# Substitutions in a nanobody designed against a Spirochaeta thermophila protein

The target is a DNA polymerase beta domain protein region from Spirochaeta thermophila.

Target sequence: MPSAIQRRSFGSLVIYSVDRTLIHRALDDYVKKLQQRPEVEAVVLFGSFNTDRFGVGSDVDILVVVRDTPVPFFDRSAHYRPEEFPVDIDVFVYTVEEVRRGQPLARTALEGGTVLWAREGMDVKALITG

Starting nanobody, numbered sequentially along the chain: QVQLVESGGGSVQAGGSLRLSCAASGSTFSIHAMGWFRQAPGKEREGVAALIKRNGFTYYANSVKGRFTVSLDNAKNTVYLQMNSLKPEDTALYYCAAKVDRKGNGFSPSAFAYWGQGTQVTVSA

In silico complex, binder last:
């Protein structure tokens, strides 16, 4: 998969920028693959990507909410991450019940993030009531 | 290359607190995340907490949420694990680990390239 980091030269000046269209396409493909996993309830984009602060060296931050999973906690990210992605990506995985219990990262993601997809009947932002 | 040295382990009664330290040296600018893992006798090693260096995001196992806090002192290249309200089930050998591979963004033990020697925490009833 090609990188989303673009390099442009203006004489002796080199400027790096981010191909956001490529990132959006990669996110669409990733979400479609996650939808095929029956335990996956929602996918949330958070962090700097949807802000003017996203730039070269920034990671895409994703919360994946699952109903339940047998995967040990710290193995979850590797299990649910995309095989390839055009920029660095961090994937964080919590169950519905863990989100309800008030995990700080999940609260941050749901308060400020964009729900890329949620399974029919799942109101993922409602999980952080209280 | 990164070297990690844990300290701060010890024995404490239930309800007590301990602060673990992990001093990192070497190519520390390459570190993407720091993690704390633990292993009790006869049990598998489990993840406790992680901190993403670039933005300070933290990731905690449900069993320690609200009791443990991971933090980083960038000036000293030292990550801390503040452990409050300790319980006998927190008894374990605690390891500090560093992840340098940004493409393998998992927090599983295999994603961490560098490991400390471990520091023992014992919590008596």
């Amino acid at each position: 998969m090609p990188s989303a980091i673009q390099r442009r030269s203006f004489g002796s000046l080199v400027i790096y920028s981010v191909d956001r269209t490529l990132i959006h396409r990669a996110l669409d493909d990733y979400v479609k693959k996650l939808q095929q996993r029956p335990e996956v309830e929602a996918v949330v984009l958070f962090g700097s990507f949807n802000t003017d602060r996203f730039g070269v060296g920034s990671d895409v931050d994703i919360l994946v909410v699952v109903r339940d999973t047998p995967v040990p906690f710290f193995d979850r990210s590797a299990h649910y991450r995309p095989e390839e992605f055009p920029v660095d990506i961090d994937v964080f995985v919590y169950t519905v019940e863990e989100v309800r219990r008030g995990q700080p990262l999940a609260r941050t993601a749901l308060e400020g993030g964009t729900v890329l997809w949620a399974r029919e009947g799942m109101d993922v932002k409602a999980l952080i009531t209280g | 290359q990164v070297q990690l040295v844990e300290s701060g382990g010890g024995s404490v009664q239930a309800g007590g607190s301990l602060r673990l330290s992990c001093a990192a040296s070497g190519s520390t600018f390459s570190i993407h995340a720091m993690g704390w893992f633990r292993q009790a006798p006869g049990k598998e090693r489990e993840g406790v907490a992680a901190l993403i260096k670039r933005n300070g995001f933290t990731y905690y196992a449900n069993s320690v949420k609200g009791r443990f806090t991971v933090s980083l002192d960038n000036a000293k290249n030292t990550v801390y694990l503040q452990m409050n309200s300790l319980k006998p089930e927190d008894t374990a050998l605690y390891y500090c680990a560093a992840k340098v591979d940004r493409k393998g963004n998992g927090f599983s033990p295999s994603a961490f390239a560098y490991w400390g020697q471990g520091t023992q925490v014992t919590v008596s009833a």

All structures and outcomes here come from computation, and none is measured in an assay.

Trial 1. Changing the binder's arginine 54 to lysine reduces predicted binding relative to the starting design, which serves as the template until a variant betters it. Arg54, in CDR2, lies against the target's Asp59 and forms salt bridges with its Asp59, Asp61 and Asp90. The lysine variant cannot be placed reliably on the target. Since lysine keeps the positive charge, this acidic cluster may also need the reach and broad hydrogen-bonding surface of arginine's guanidinium group. Arg54 stays.

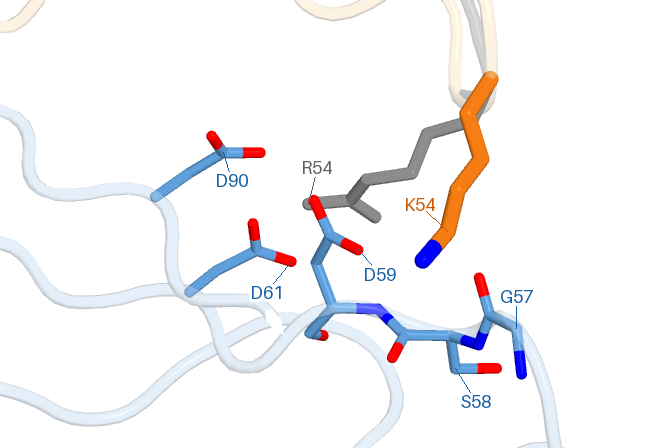
Arginine 54 (gray) to lysine (orange), with the variant laid onto the template's pose, beside target Gly57, Ser58, Asp59, Asp61 and Asp90 (blue). The close-ups each come from a single predicted structure, whose polar contacts are dashed; the text goes by what most predictions agree on, which may be fewer bonds.

Trial 2. With glycine 106 changed to proline, the binder is expected to bind the target far less readily. Gly106, in CDR3, only grazes the target's Ser77, Ala78 and Arg81, and the proline variant has no dependable pose. So little contact is at stake that the backbone is the likelier cause: glycine allows conformations that proline's ring forbids, and the loop may need one of them. The template keeps its glycine.

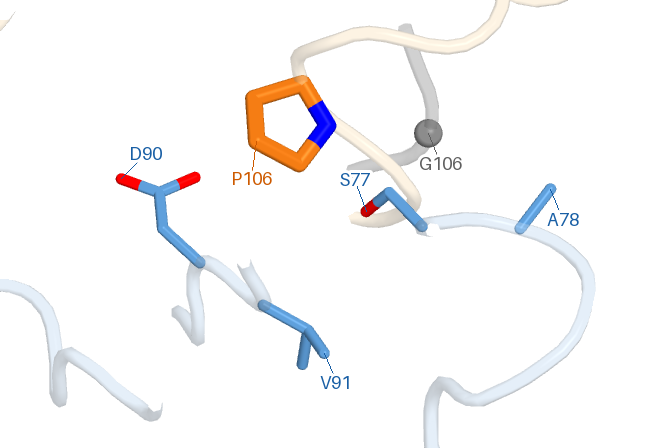
Glycine 106 to proline, with the variant laid onto the template's pose, near target Ser77, Ala78, Asp90 and Val91.

Trial 3. When it comes to arginine 54 to tyrosine, modelled binding gets worse. Tyrosine is uncharged and cannot replace the arginine's salt bridges to the target's Asp59, Asp61 and Asp90, and the variant's placement is uncertain. Taken with the lysine result, this suggests that the site favors both the charge and the shape of arginine. The substitution is dropped.

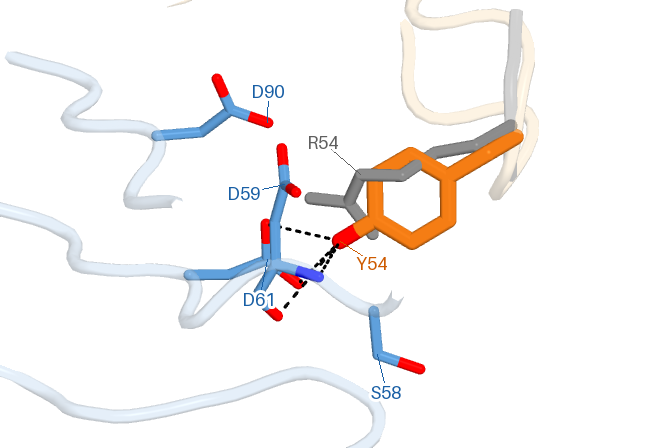
Arginine 54 to tyrosine, with target Ser58, Asp59, Asp61 and Asp90.

Trial 4. Should tyrosine 59 be changed to methionine and serine 110 to alanine, predicted recognition of the target improves greatly. Tyr59, in CDR2, rests on the target's aromatic patch of Phe73, Phe74, Phe92 and Tyr94 and hydrogen-bonds to the backbone of its Val93. Met59 keeps only the contacts with Phe73 and Phe92. Position 110, in CDR3, has no lasting contact as either residue. Elsewhere, binder Phe57 gains packing against target Leu105 and binder Asn62 gains a hydrogen bond to target Glu98, while binder Phe37 leaves target Phe74. A flexible, nonpolar methionine may settle among the rings more easily than a rigid tyrosine, although this trial cannot divide the credit. Both substitutions enter the template.

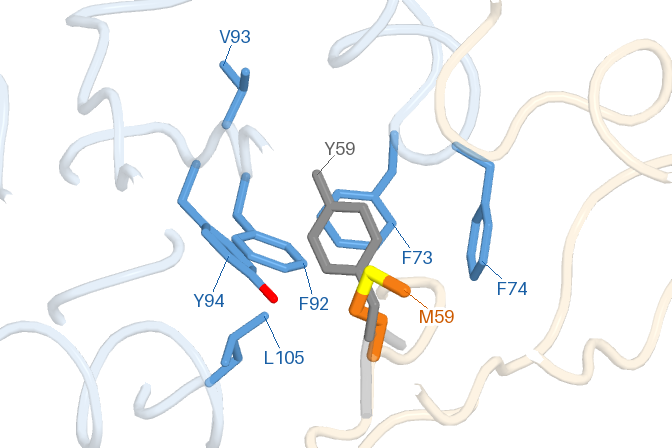
Tyrosine 59 to methionine, with target Phe73, Phe74, Phe92, Val93, Tyr94 and Leu105.

Trial 5. According to the prediction, threonine 58 to leucine probably boosts affinity for the target. Thr58, in CDR2, brushes the target's Pro104 and Leu105, and Leu58 brushes only Leu105, so its own contacts explain little. The gain may come through other residues, as binder Phe57 now meets target Asp61, binder Met59 reaches target Phe74, and binder Lys65 lies against target Pro104. Leu58 is carried forward.

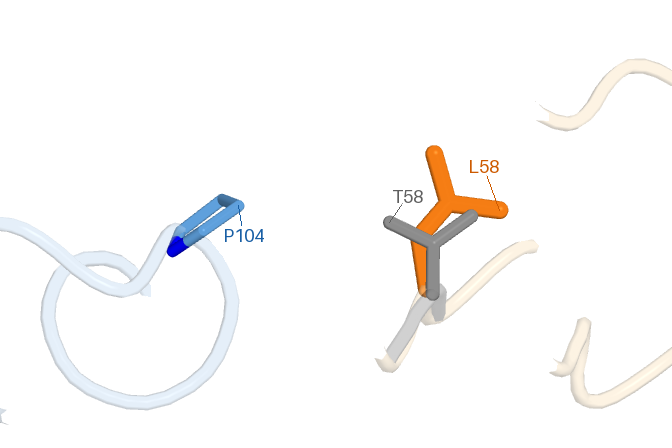
Threonine 58 to leucine, beside target Pro104.

Trial 6. After methionine 59 is changed back to tyrosine, computed affinity stands far below that of the template. Met59 nestles against the target's Phe73, Phe74 and Phe92, whereas the tyrosine variant finds no reliable position. The binder's Ala110 is still present, so this reversal isolates position 59 and points to methionine as the main source of the gain in trial 4. Met59 is retained.

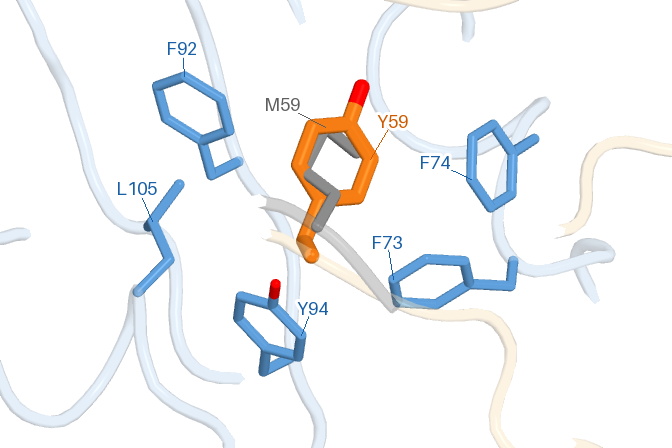
Methionine 59 to tyrosine, with target Phe73, Phe74, Phe92, Tyr94 and Leu105.

Trial 7. What isoleucine 52 to methionine and arginine 102 to histidine together do to predicted binding is reduce it. Ile52, in CDR2, touches the target's Phe92, and Met52 adds contact with its Asp90. Arg102, in CDR3, forms salt bridges with the target's Asp59 and Asp88 and hydrogen-bonds to the backbone of its Gly57. His102 still lies against Asp88, hydrogen-bonds to Asp59 and makes a backbone hydrogen bond to target Arg81, but the salt bridges are gone. A mostly neutral histidine plausibly suits these carboxylates less well, though either substitution could be responsible. Neither is kept.

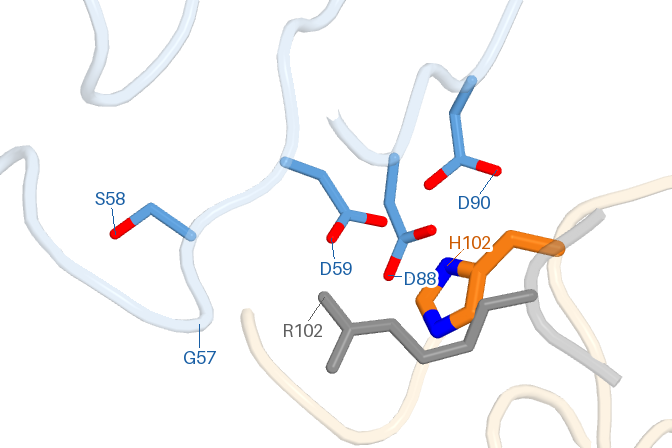
Arginine 102 to histidine, with target Gly57, Ser58, Asp59, Asp88 and Asp90.

Trial 8. Carrying glycine 104 to lysine and serine 108 to threonine, both in CDR3, the binder is predicted to bind much less readily. Gly104 skims the target's Arg81, and Lys104 finds no steady partner. Ser108 shares a backbone-to-backbone hydrogen bond with the target's Phe74 and sits against its Asp75, while Thr108 keeps only the Asp75 contact. Binder Asn105 gains contacts with target Ala78 and Arg81, but the binder's Ala50 and Lys65 lose the target's Phe74 and Pro104, respectively. The loop appears to resettle at the expense of its hold on Phe74, an effect that cannot be assigned to either substitution alone. The template is unchanged.

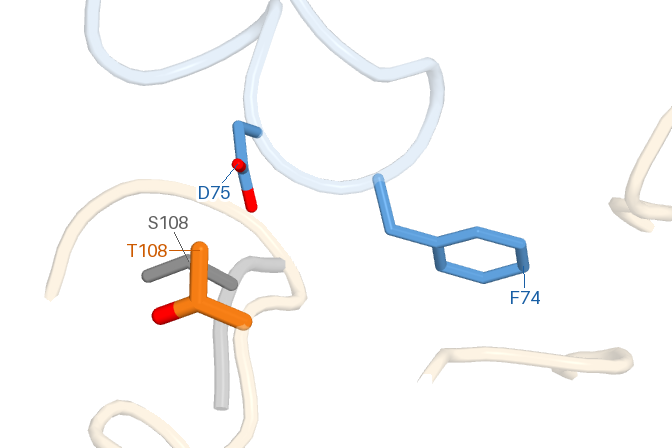
Serine 108 to threonine, with target Phe74 and Asp75.

Trial 9. As for phenylalanine 107 to tyrosine, modelled binding stays about where it was. Phe107, in CDR3, leans on the target's Phe92. Tyr107 preserves this contact and also touches and hydrogen-bonds to the target's Asp90. The new bond brings no clear benefit, perhaps because it only repays the cost of stripping water from the hydroxyl and the carboxylate. Phe107 remains in the template.

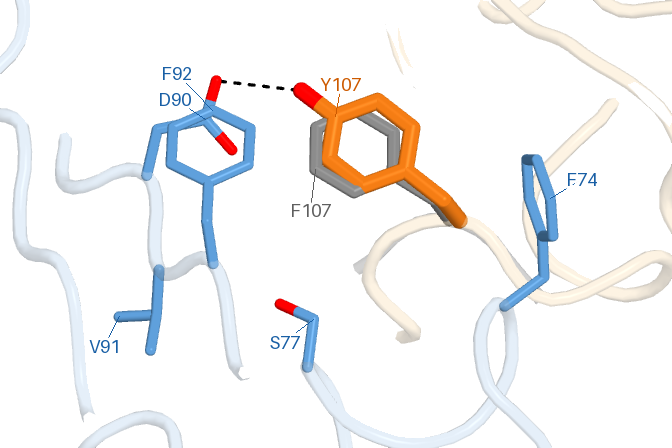
Phenylalanine 107 to tyrosine, with target Phe74, Ser77, Asp90, Val91 and Phe92.

Trial 10. If phenylalanine 107 is changed to lysine, recognition of the target is expected to deteriorate sharply. The ring's contact with target Phe92 disappears, Lys107 makes no stable contact in its place, and the binder shifts on the target. Its Phe37 and Met59 pick up the target's Phe74 and Leu105, respectively, but its Phe57, Lys65 and Arg102 lose their respective contacts with the target's Asp61, Pro104 and Gly57. With tyrosine tolerated and lysine not, position 107 seems to need a ring or similar nonpolar surface against Phe92. The lysine is rejected.

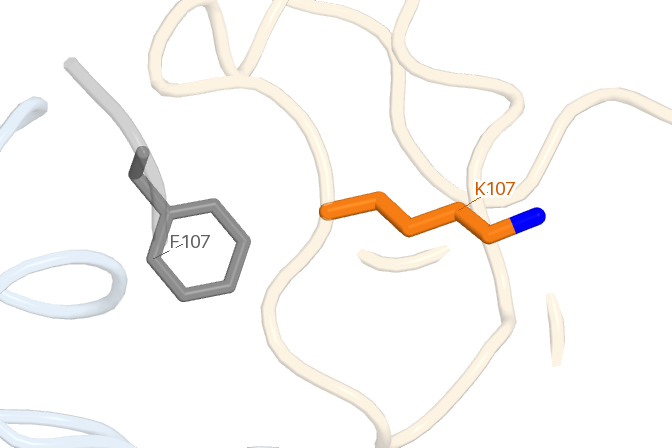
Phenylalanine 107 to lysine, with the old binder laid onto the new pose and no target residue close enough to be drawn.

Trial 11. In the prediction, phenylalanine 57 to glycine combined with methionine 59 to tyrosine probably lowers affinity by a large margin. Phe57, in CDR2, covers the target's Phe46, Asp61, Phe92 and Leu105, and Met59 covers its Phe73, Phe74 and Phe92. The variant yields no trustworthy pose. Removing the side chain at position 57 could leave a hydrophobic surface unfilled, but Tyr59 alone is already very costly in trial 6, so the glycine's share is unknown. Both substitutions are discarded.

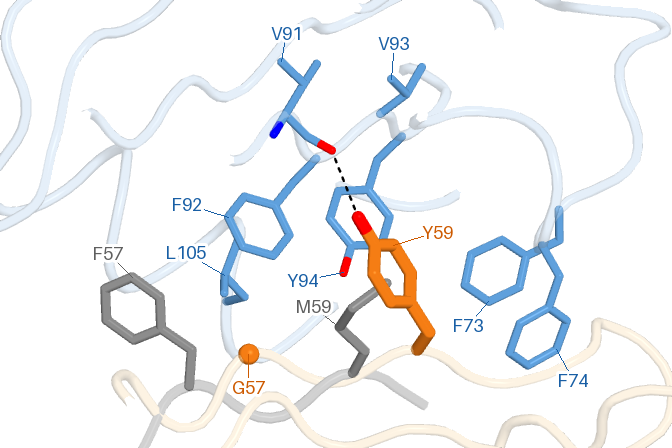
Methionine 59 to tyrosine and phenylalanine 57 to glycine, with target Phe73, Phe74, Val91, Phe92, Val93, Tyr94 and Leu105.

Trial 12. After arginine 102 to asparagine and glycine 106 to arginine, predicted affinity stands far below the template's. The short, neutral Asn102 scarcely reaches the target's Asp59 and Asp88, giving up the salt bridges and the hydrogen bond to its Gly57. Arg106 does not take over that role and merely grazes target Ser77. Binder Asn105 gains contacts with target Ser77 and Asp90, but binder His32 loses its bond to Asp90, binder Ala50 leaves target Phe74, and binder Phe107 trades target Phe92 for Phe74. The substitutions cannot be judged separately, yet net charge is unchanged, which suggests that a positive charge somewhere in CDR3 is not enough. Neither is adopted.

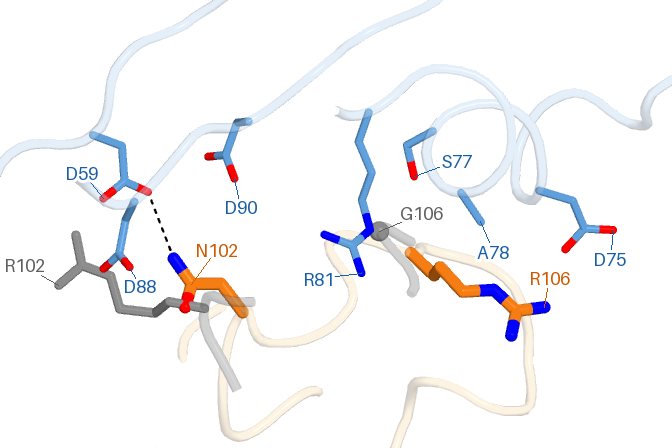
Arginine 102 to asparagine and glycine 106 to arginine, with target Asp59, Asp75, Ser77, Ala78, Arg81, Asp88 and Asp90.

Trial 13. The effect of histidine 32 to tyrosine on computed binding is to reduce it greatly. His32, in CDR1, hydrogen-bonds to the target's Asp90, and so does Tyr32. The losses lie elsewhere, between binder Ala50 and target Phe74 and between binder Lys65 and target Pro104. The longer side chain may keep its bond only by nudging the binder out of position, though the contacts do not fully explain so large a drop. His32 stays.

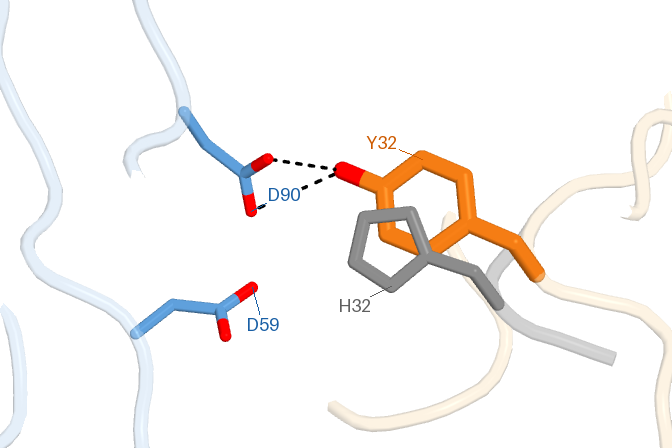
Histidine 32 to tyrosine, with target Asp59 and Asp90.

Trial 14. With isoleucine 52 changed to valine, the modelled binder engages the target less readily. Both residues touch the target's Phe92, so the contacts show no clear cause. Valine is smaller by a methylene group and may fill the space beside the ring less completely. The template keeps Ile52.

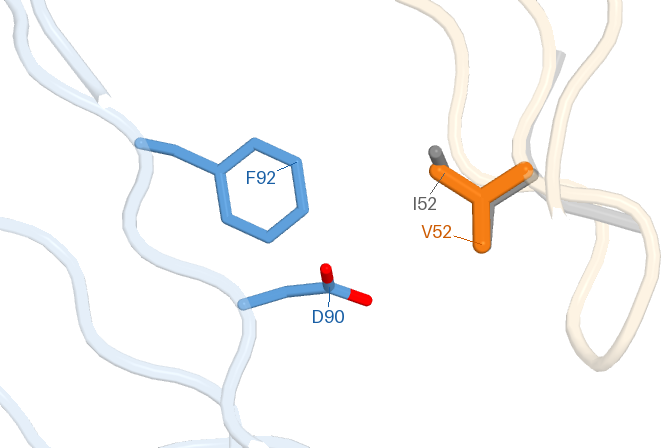
Isoleucine 52 to valine, with target Asp90 and Phe92.

Trial 15. In the case of asparagine 55 to tyrosine, predicted binding gets much worse. Asn55, in CDR2, makes only glancing contact with the target's Asp61. Tyr55 lies against the target's Ser48 and hydrogen-bonds to it, but binder Phe57 loses target Asp61 and binder Lys65 loses target Pro104. Accommodating the large ring may disturb the rest of the interface by more than the new contact is worth. Asn55 is retained.

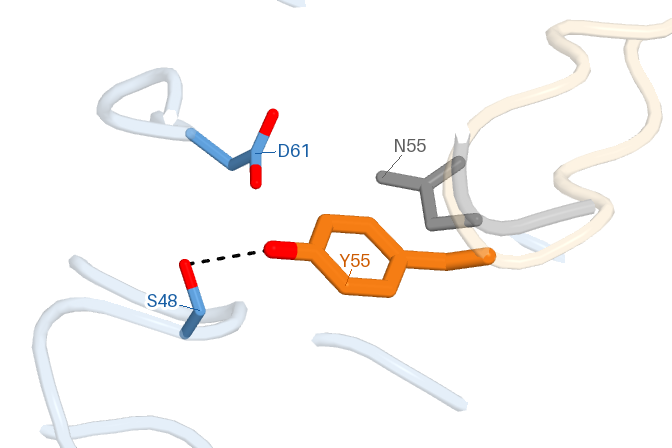
Asparagine 55 to tyrosine, with target Ser48 and Asp61.

Trial 16. Should phenylalanine 57 be changed to leucine, recognition of the target is predicted to improve. Leu57 keeps the phenylalanine's contacts with the target's Phe46, Phe92 and Leu105 but no longer presses on its Asp61. The smaller side chain may fit the hydrophobic surface while leaving more room for that carboxylate, a salt-bridge partner of binder Arg54. The result also suggests that the contact between Phe57 and Asp61 is not what decides the earlier trials in which it comes or goes. Leu57 joins the template.

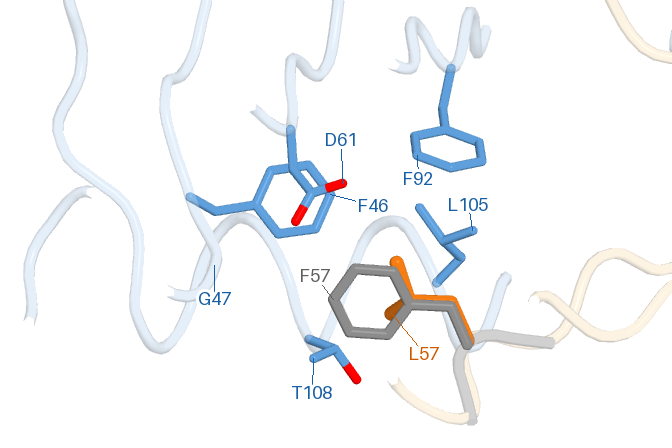
Phenylalanine 57 to leucine, with target Phe46, Gly47, Asp61, Phe92, Leu105 and Thr108.

Trial 17. As modelled in this template, methionine 59 to tyrosine probably lowers affinity steeply. Tyr59 keeps the methionine's contacts with the target's Phe73 and Phe92 and adds its Tyr94 and Leu105, but loses its Phe74. Binder Phe107 picks up Phe74, while binder Arg102 loses its hydrogen bond to the backbone of target Gly57. The rigid ring spreads further across the patch yet seems to seat the binder less well, in agreement with the other trials at this position. Met59 stays.

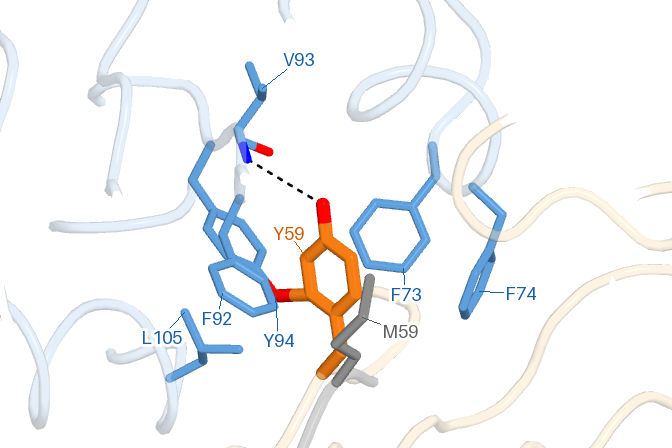
Methionine 59 to tyrosine, with target Phe73, Phe74, Phe92, Val93, Tyr94 and Leu105.

The best design is the template from trial 16, which is predicted to bind far better than the starting nanobody. It carries phenylalanine 57 to leucine, threonine 58 to leucine, tyrosine 59 to methionine and serine 110 to alanine, the last of which is never tested alone.

Final sequence: QVQLVESGGGSVQAGGSLRLSCAASGSTFSIHAMGWFRQAPGKEREGVAALIKRNGLLMYANSVKGRFTVSLDNAKNTVYLQMNSLKPEDTALYYCAAKVDRKGNGFSPAAFAYWGQGTQVTVSA

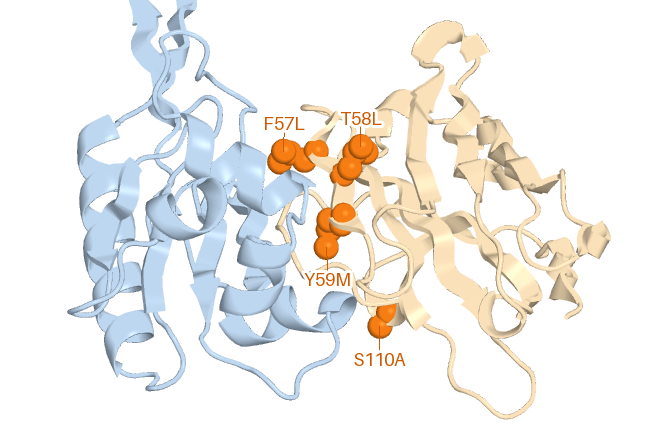
The whole final complex, with the target in pale blue, the binder in pale orange and the side chains that differ from the start as orange spheres.

Against the target's hydrophobic surface of Phe46, Phe73, Phe74, Phe92 and Leu105, the predictions favor medium-sized, nonaromatic, nonpolar side chains in CDR2: methionine at 59, leucine at 57 and isoleucine at 52, with leucine at 58 perhaps helping indirectly. From CDR3, they favor phenylalanine or tyrosine at 107 against target Phe92. In the best design, binder Ala50 and the backbone of binder Ser108 also hold target Phe74, while the framework's Tyr60, Asn62 and Lys65 meet the target's Glu98, Arg101, Gln103 and Pro104.

Against the target's acidic Asp59, Asp61, Asp88 and Asp90, the predictions favor keeping the binder's Arg54, Arg102 and His32, although Arg102 is only ever replaced alongside another substitution. The binder residues they disfavor are tyrosine at 32, 54, 55 or 59, lysine at 54 or 107, valine at 52 and proline at 106. Overall, they reward side chains that appear to let the binder sit on the hydrophobic and acidic surfaces at once, and give little for a new contact that unsettles this fit.